# Mutating a nanobody against a helix-hairpin-helix protein

The target is a helix-hairpin-helix DNA-binding motif class 1 domain-containing protein from Myxococcia.

Target sequence: MQTSYTQITRQFFFIALFLLGMTAPAMAKKSAIKGVININTATPEQLTLLPRVGKKIAARIIKYRVKFKKFKSTTELMKVRGIGKKTFAKMKKNLTTQQPTKFTLAN

Starting nanobody, numbered sequentially: QVQLQESGGGLVQPGGSLRLSCAASGSIFSKLDMGWYRQAPGKQRELVAAILTSGETNYADSVKGRFTISRDNAKNTVYLQMNSLKPEDTAVYYCTALSLPLYREYWGQGTQVTVSS

Predicted structure:
Amino acid sequence: MQTSYTQITRQFFFIALFLLGMTAPAMAKKSAIKGVININTATPEQLTLLPRVGKKIAARIIKYRVKFKKFKSTTELMKVRGIGKKTFAKMKKNLTTQQPTKFTLAN
Amino acid sequence: QVQLQESGGGLVQPGGSLRLSCAASGSIFSKLDMGWYRQAPGKQRELVAAILTSGETNYADSVKGRFTISRDNAKNTVYLQMNSLKPEDTAVYYCTALSLPLYREYWGQGTQVTVSS
């Protein structure tokens, strides 16, 4: 599938810049993805593609895996502050601990 | 804000040892969780070792017993002692720092470790 490098680069750029008072219509949006993100290997940027995962929650996910070595299962993601049952349910089908990260952006 | 500089990589024979160093600047080092990741050719990066602000350490199963992470808060430096090196340890090793107060992860440029077969 086509690499999304340009879209990922623009997304990070907008997050970094538009909070400095520019009249941007929205923060960088999180698109639905098709595929899976491995929560043990994903970059912070990849993690923010998950529903309701921003910089704070992404940093907490990284903290969990550095403190506990790894997530033993995807359900352990709910041990991360800010990810409850409701939030987990929205991302569950896009998570893995067993397979490499592989996804495309939807929409 | 935080800058990380790795050193100590190089070429080593199987069974040999290397000590990687990572000097940090630009922030309060004692408040950073430090770690080492590696990425071998054709593979995804993986967490190798981490040392938290509490001193607590964690290791990937593949390196446990062979690698030791440590930190010296007075020198703003984290170390990775790598013993009994194997060809499969060949990778670029990246120093990382996590700041929860700032919600940011910082990465060094990486240092190559090559274990000749």

All structures and binding effects described here were predicted by computation, not measured.

## Asn58Tyr and Leu100Gly

In the nanobody's CDR2, Asn58 hydrogen-bonded to the backbone of target Val66 and Lys67, while Leu100 in CDR3 lay against target Ala59 and Lys63. Mutating both weakened predicted binding, so the starting design remained the baseline. No reliable pose emerged. Tyrosine may have been too long for those hydrogen bonds, and glycine offered no side chain for packing.

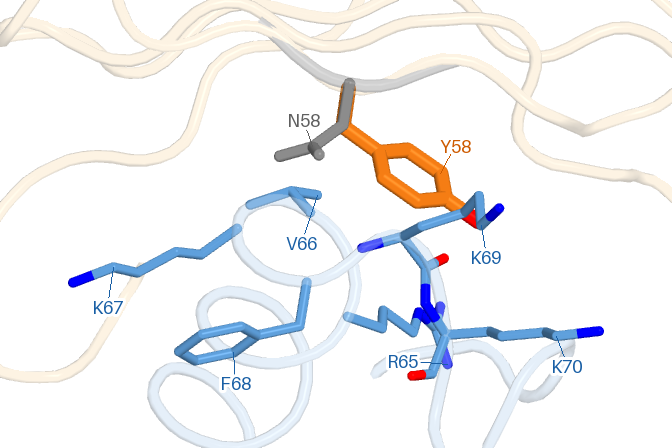
Asn58Tyr overlaid on the baseline pose near target Val66 and Lys67, with the old side chain gray, the new one orange and target residues blue. Here and below, any dashes link polar atoms that lie close in one sampled model; the description keeps to bonds found in a majority of the models.

## Glu56Gln, Tyr103Gln and Glu105Met

Glu56 in CDR2 only grazed target Lys67. In CDR3, Tyr103 covered target Lys55, Lys56 and Ala59, and Glu105 met target Pro44 and Ile62. Predicted affinity fell sharply, and the binding position became uncertain. Losing an aromatic ring and two negative charges beside a lysine-rich surface could both have contributed.

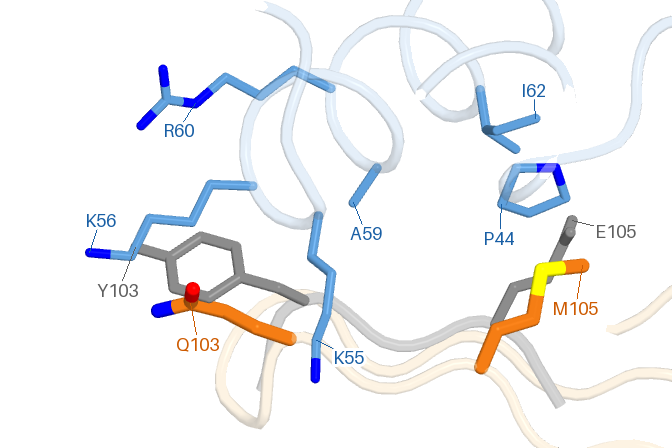
Tyr103Gln and Glu105Met with target Pro44, Lys55, Lys56, Ala59 and Ile62.

## Asn58Phe, Leu98Phe and Tyr103His

Alongside Asn58 and Tyr103, this variant changed CDR3's Leu98, which rested on Ala59, Ile62 and Lys63 of a target helix. It underperformed badly in silico and could not be placed with confidence. Phenylalanine cannot make Asn58's side-chain hydrogen bonds, one possible cause among the three mutations.

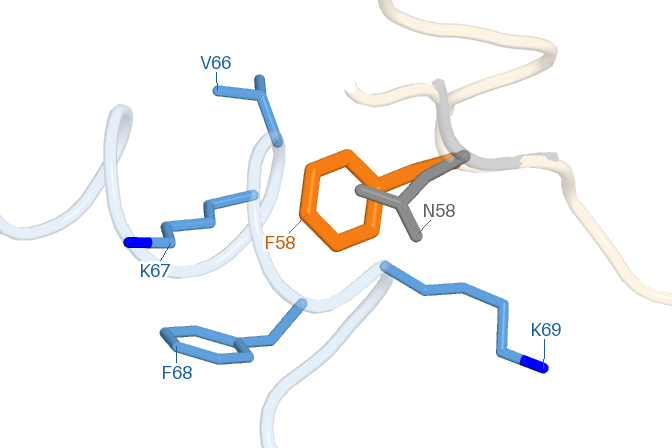
Asn58Phe superimposed on the baseline pose beside target Val66 and Lys67.

## Glu56Trp and Leu100Gln

Glu56 had sat at the edge of target Lys67, and Leu100 against target Ala59 and Lys63. The predicted effect was strongly negative, with no dependable pose. Either the lost charge and added bulk at 56 or the polar amide at 100 might have been responsible.

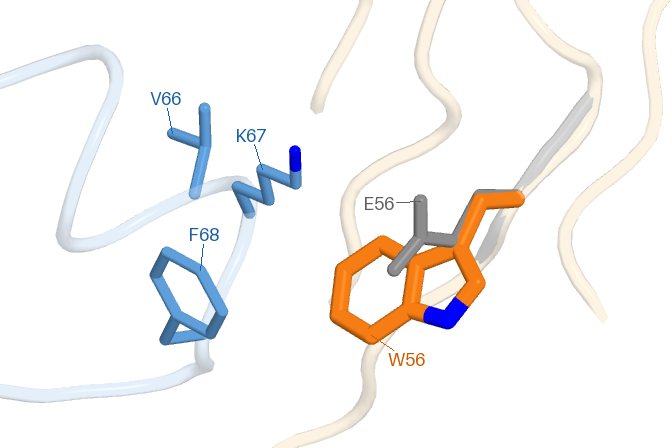
Glu56Trp overlaid on the baseline pose near target Val66, Lys67 and Phe68.

## Ala50Val, Leu98Tyr and Tyr103Glu

Ala50 in CDR2 just brushed target Val66, while Leu98 and Tyr103 lay along the target helix bearing Ala59. Predicted affinity rose greatly, and this variant became the baseline.

The pose shifted. Tyr98 met target Pro44 and Ala59, Glu103 stayed against target Lys55 and Lys56, and Val50 still hardly reached the target. Framework Tyr37 gained packing on target Thr43 and a hydrogen bond to target Arg65, while framework Gln44 moved from target Thr41 and Pro100 to Thr101. Asp33 in CDR1 lost its salt bridge to target Lys63. The gain may have come from this reseating, and no single mutation could be credited.

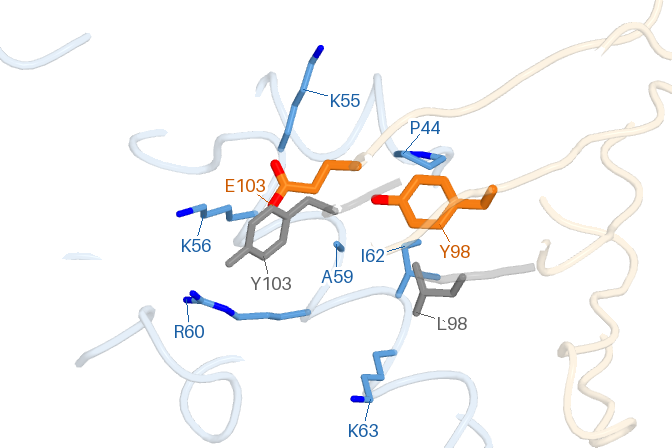
Tyr103Glu and Leu98Tyr with target Pro44, Lys55, Lys56, Ala59 and Lys63.

## Glu103Tyr

Glu103, which touched target Lys55 and Lys56, was changed back to tyrosine. Predicted binding was stronger, giving a new baseline with Val50, Tyr98 and Tyr103. The ring kept both lysine contacts and added target Ala59, and nanobody Glu56 now packed against target Val66. Lysine has a long hydrocarbon stem, and covering those stems was apparently worth more here than supplying an opposite charge.

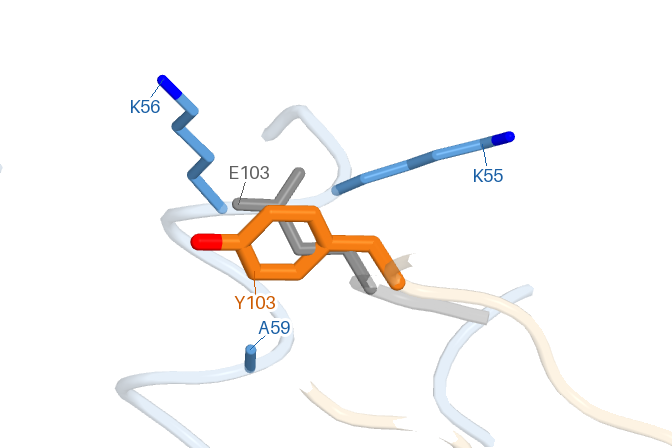
Glu103Tyr beside target Lys55, Lys56 and Ala59.

## Leu52Tyr, Tyr98Glu and Glu105Asp

Leu52 in CDR2 leaned on target Val66, and Tyr98 on target Pro44 and Ala59. Glu105 also touched Pro44, close to the like-charged target Glu45. The variant's predicted affinity dropped steeply, and its pose was unresolved. One plausible problem was placing a carboxylate at 98 against nonpolar proline and alanine.

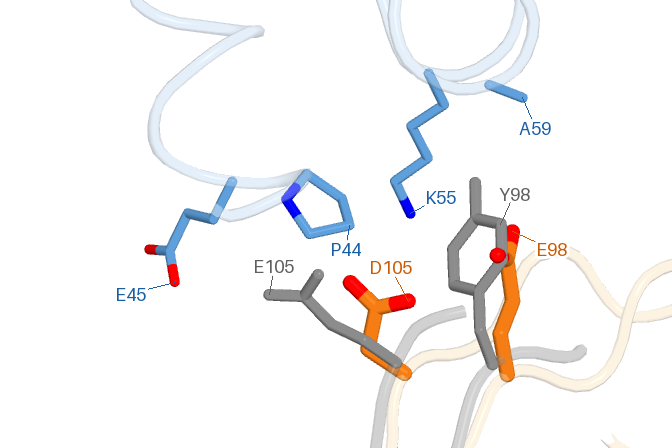
Tyr98Glu and Glu105Asp overlaid on the baseline pose near target Pro44, Glu45 and Ala59.

## Asn58Asp

Asn58 by now hydrogen-bonded to the backbone of target Arg65 and Lys69, and packed against Val66 and Lys69. Alone, this mutation had a negative predicted effect.

Asp58 kept the Val66 contact and formed a salt bridge with target Lys70, but the backbone hydrogen bonds vanished, as did nanobody Glu56's salt bridge to target Lys69. Asparagine can donate hydrogen bonds to backbone carbonyls and aspartate cannot, which probably outweighed the new charge pair.

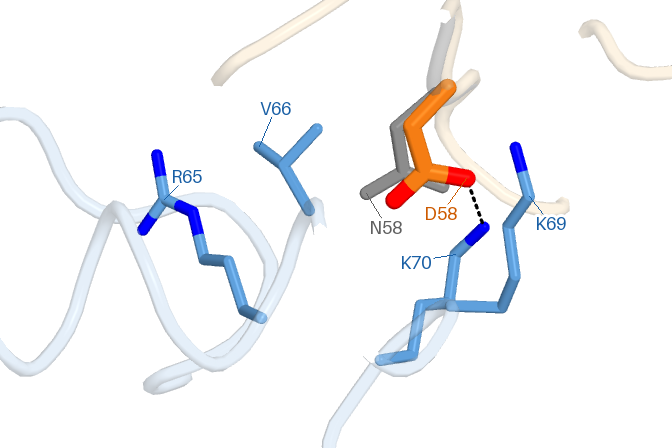
Asn58Asp, with the baseline nanobody laid onto the new pose, near target Arg65, Val66, Lys69 and Lys70.

## Leu52Lys, Thr57Lys and Leu100Tyr

Leu52 touched target Val66, the backbone of CDR2's Thr57 hydrogen-bonded to target Lys69, and Leu100 met target Lys63. Predicted binding was much weaker, without a trustworthy pose. The added lysines may have been repelled by this already positive stretch of the target.

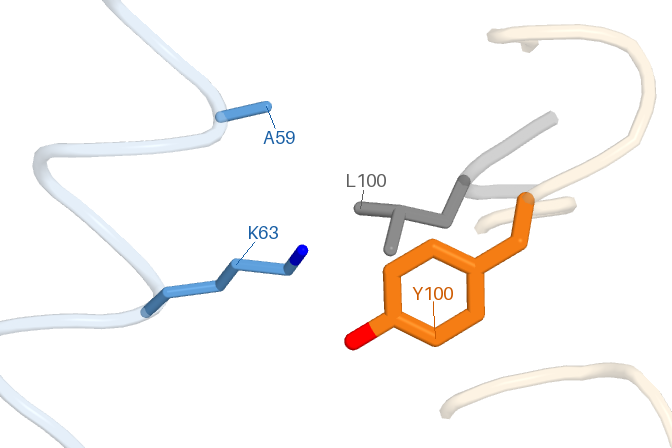
Leu100Tyr superimposed on the baseline pose beside target Ala59 and Lys63.

## Leu52Lys, Tyr98Asp and Tyr103Val

Leu52 covered target Val66, while the two tyrosines spanned target Pro44, Lys55, Lys56 and Ala59. In silico, the variant underperformed by a wide margin and found no settled position. It removed both rings and put charges at two nonpolar contacts, any of which could have hurt.

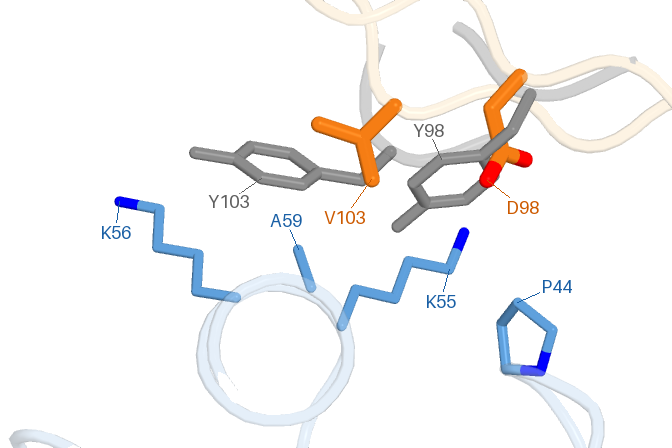
Tyr103Val and Tyr98Asp overlaid on the baseline pose near target Pro44, Lys55, Lys56 and Ala59.

## Leu52Phe, Tyr98Glu and Leu100Ile

The original residues contacted target Val66, the Pro44–Ala59 patch and Lys63, respectively. Predicted affinity fell a long way, and no convincing complex formed. An acid at 98 was again a suspect, although each such variant had also changed position 52.

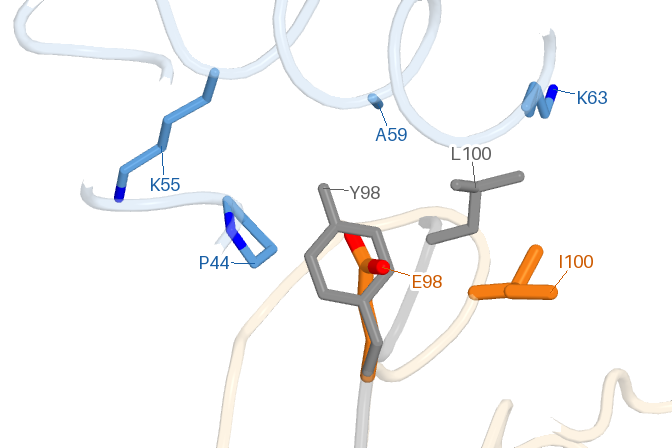
Tyr98Glu and Leu100Ile overlaid on the baseline pose near target Pro44, Ala59 and Lys63.

## Tyr98Leu

Tyr98, lying on target Pro44 and Ala59, was returned to leucine. Predicted binding was essentially unchanged, and the baseline kept tyrosine. Leu98 made no persistent target contact, and nanobody Glu56 lost its contacts with target Val66 and Lys69. The ring thus seemed dispensable here, so it was unlikely to explain the earlier large gain alone.

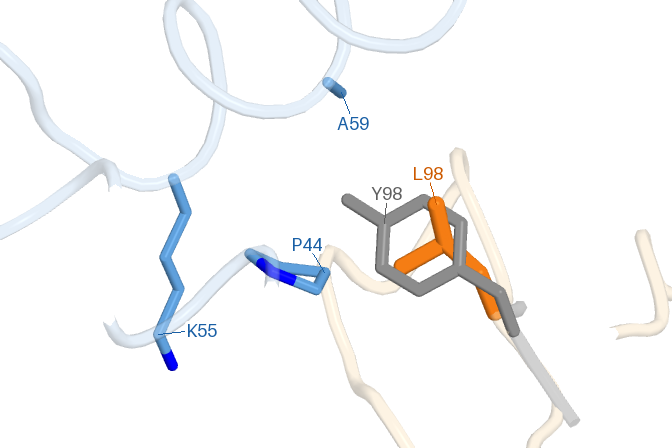
Tyr98Leu with target Pro44, Lys55 and Ala59.

## Tyr103Arg and Glu105Asp

Tyr103 rested on target Lys55, Lys56 and Ala59, and Glu105 on target Pro44. The pair had a severely negative predicted effect. The nanobody adopted a different pose: Arg103 hydrogen-bonded to the backbone of target Met78 and touched Lys79 and Arg81, while Asp105 formed salt bridges with target Lys63 and Lys67. Repulsion between arginine and the lysines at the original site may have driven the move.

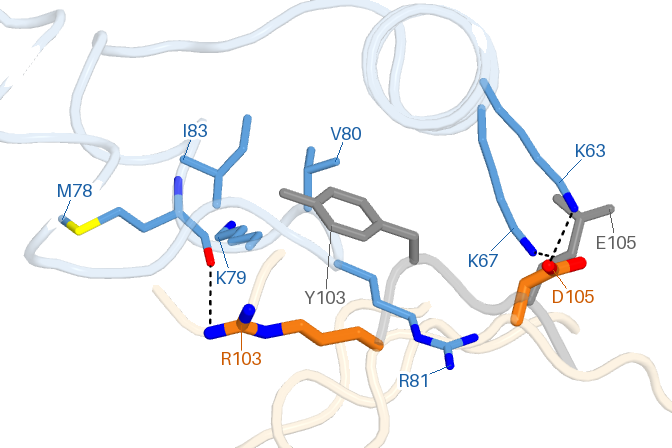
Tyr103Arg and Glu105Asp, with the baseline nanobody laid onto the new pose, near target Lys63, Lys67, Met78, Lys79 and Arg81.

## Leu52Val, Leu100Phe and Tyr103Arg

The leucines touched target Val66 and Lys63, respectively, and Tyr103 lay over target Lys55, Lys56 and Ala59. Predicted binding became far weaker, and the pose was uncertain. Since the other mutations stayed hydrophobic, arginine facing the lysine pair was the likeliest cause.

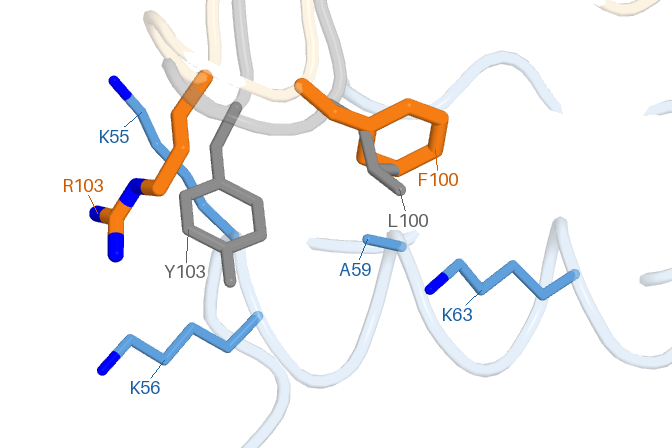
Tyr103Arg and Leu100Phe overlaid on the baseline pose near target Lys55, Lys56, Ala59 and Lys63.

## Leu52Phe, Tyr98Phe and Tyr103Phe

Phenylalanine replaced the leucine on target Val66 and both tyrosines around target Ala59. The variant heavily underperformed in silico, with no credible pose. The contacts did not explain this, as neither tyrosine hydroxyl had shown a hydrogen bond to the target. A ring at 52 may have been too bulky.

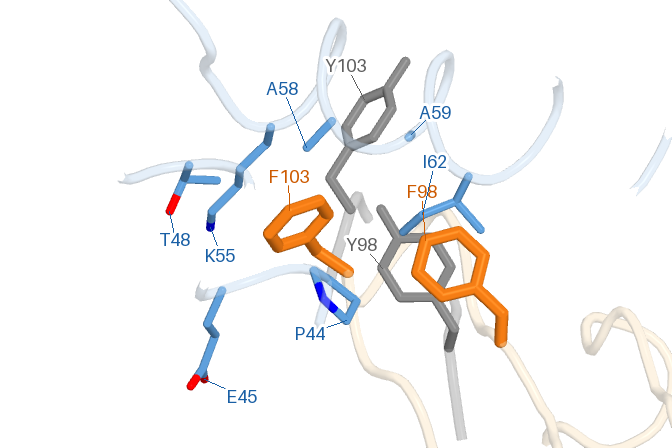
Tyr103Phe and Tyr98Phe with target Pro44, Lys55, Ala59 and Ile62.

## Val50Ala and Glu105Tyr

Val50 scarcely reached target Val66, and Glu105 touched target Pro44 near the acidic Glu45. Predicted affinity rose, and both mutations entered the baseline.

Ala50 remained marginal, whereas Tyr105 spread across target Pro44, Ala59 and Ile62. On the nanobody, Asp33 regained its salt bridge to target Lys63 and framework Trp107 hydrogen-bonded to target Glu45, although Glu56 lost its contacts with target Val66 and Lys69. Covering a nonpolar patch while relieving charge repulsion was a plausible explanation, but Glu105Tyr was not tested alone.

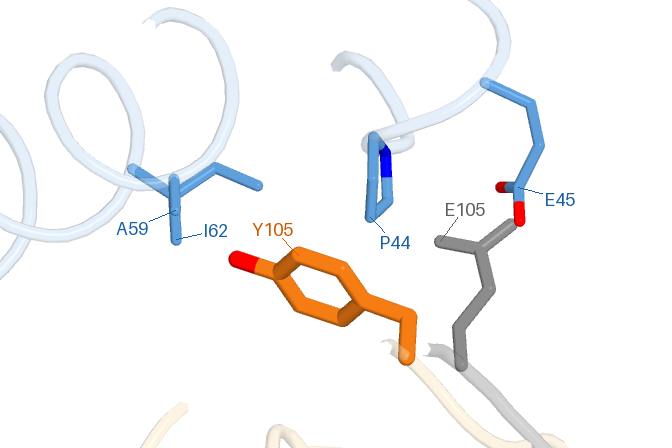
Glu105Tyr beside target Pro44, Glu45, Ala59 and Ile62.

## Leu52Val, Tyr98Phe and Leu100Phe

Leu52 met target Val66, Tyr98 met target Ala59, and Leu100 only skimmed target Lys63. The predicted effect was roughly neutral, and the baseline was retained. Val52 and Phe98 preserved their predecessors' contacts, and Phe100 settled against Lys63. Tolerance of these hydrophobic swaps, though in a different background, cast further suspicion on Arg103 and on Phe52 or Phe103 in earlier variants.

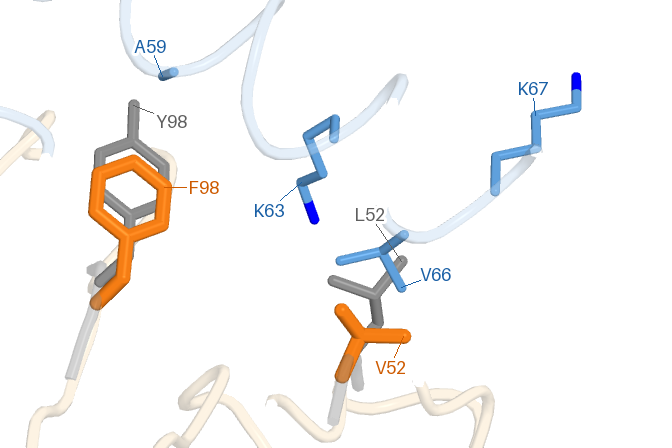
Leu52Val and Tyr98Phe with target Ala59, Lys63 and Val66.

## Leu52Thr, Tyr103Val and Tyr105Glu

Leu52 contacted target Val66, Tyr103 target Lys56, and Tyr105 target Pro44, Ala59 and Ile62. Predicted affinity fell substantially.

Thr52 hardly reached Val66, Val103 touched target Lys55 and Ala59, and Glu105 kept only Pro44. Nanobody Asp33 lost its salt bridge, and Asn58 lost its hold on target Arg65 and Val66. Reduced nonpolar coverage at both ends of the site probably contributed.

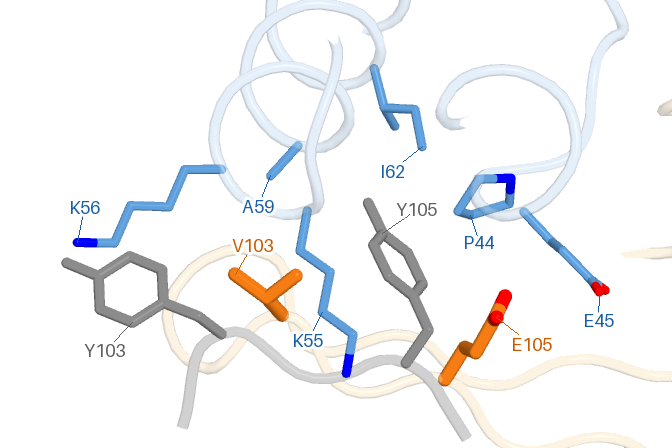
Tyr105Glu and Tyr103Val with target Pro44, Glu45, Lys55, Lys56, Ala59 and Ile62.

## What the predictions favored

The best design was the baseline established by Val50Ala and Glu105Tyr. It differed from the start only by Leu98Tyr and Glu105Tyr, and had much stronger predicted binding and a confidently modelled interface.

Final sequence: QVQLQESGGGLVQPGGSLRLSCAASGSIFSKLDMGWYRQAPGKQRELVAAILTSGETNYADSVKGRFTISRDNAKNTVYLQMNSLKPEDTAVYYCTAYSLPLYRYYWGQGTQVTVSS

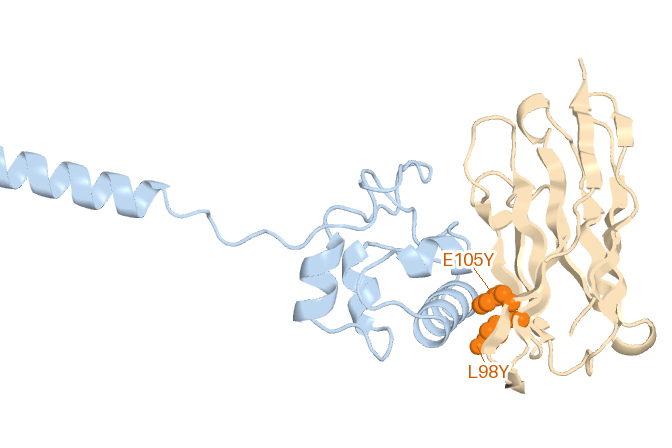
The final complex, with the target pale blue, the nanobody pale orange and side chains differing from the start as orange spheres.

The predictions favored aromatic coverage by CDR3: tyrosine at 105 over target Pro44, Ala59 and Ile62, and tyrosine at 103 against target Lys56. Position 98, beside target Ala59, accepted tyrosine, phenylalanine or leucine, and 100 tolerated leucine or phenylalanine. In CDR2, they favored leucine or valine at 52 on target Val66, and asparagine at 58 to hydrogen-bond with the target backbone.

Around this core, nanobody Asp33 and Asp61 paired with target Lys63 and Lys70. Framework Tyr37, Gln44, Arg45, Leu47 and Trp107 engaged the target from Thr41 to Gln46, with Tyr37 also reaching Arg65. None of these positions was varied.

Single mutations argued against aspartate at 58 and glutamate at 103, despite the target's many lysines. Combined mutations suggested, less firmly, avoiding acids at 98 and 105, aromatic or charged residues at 52, and added positive charge at 57 or 103.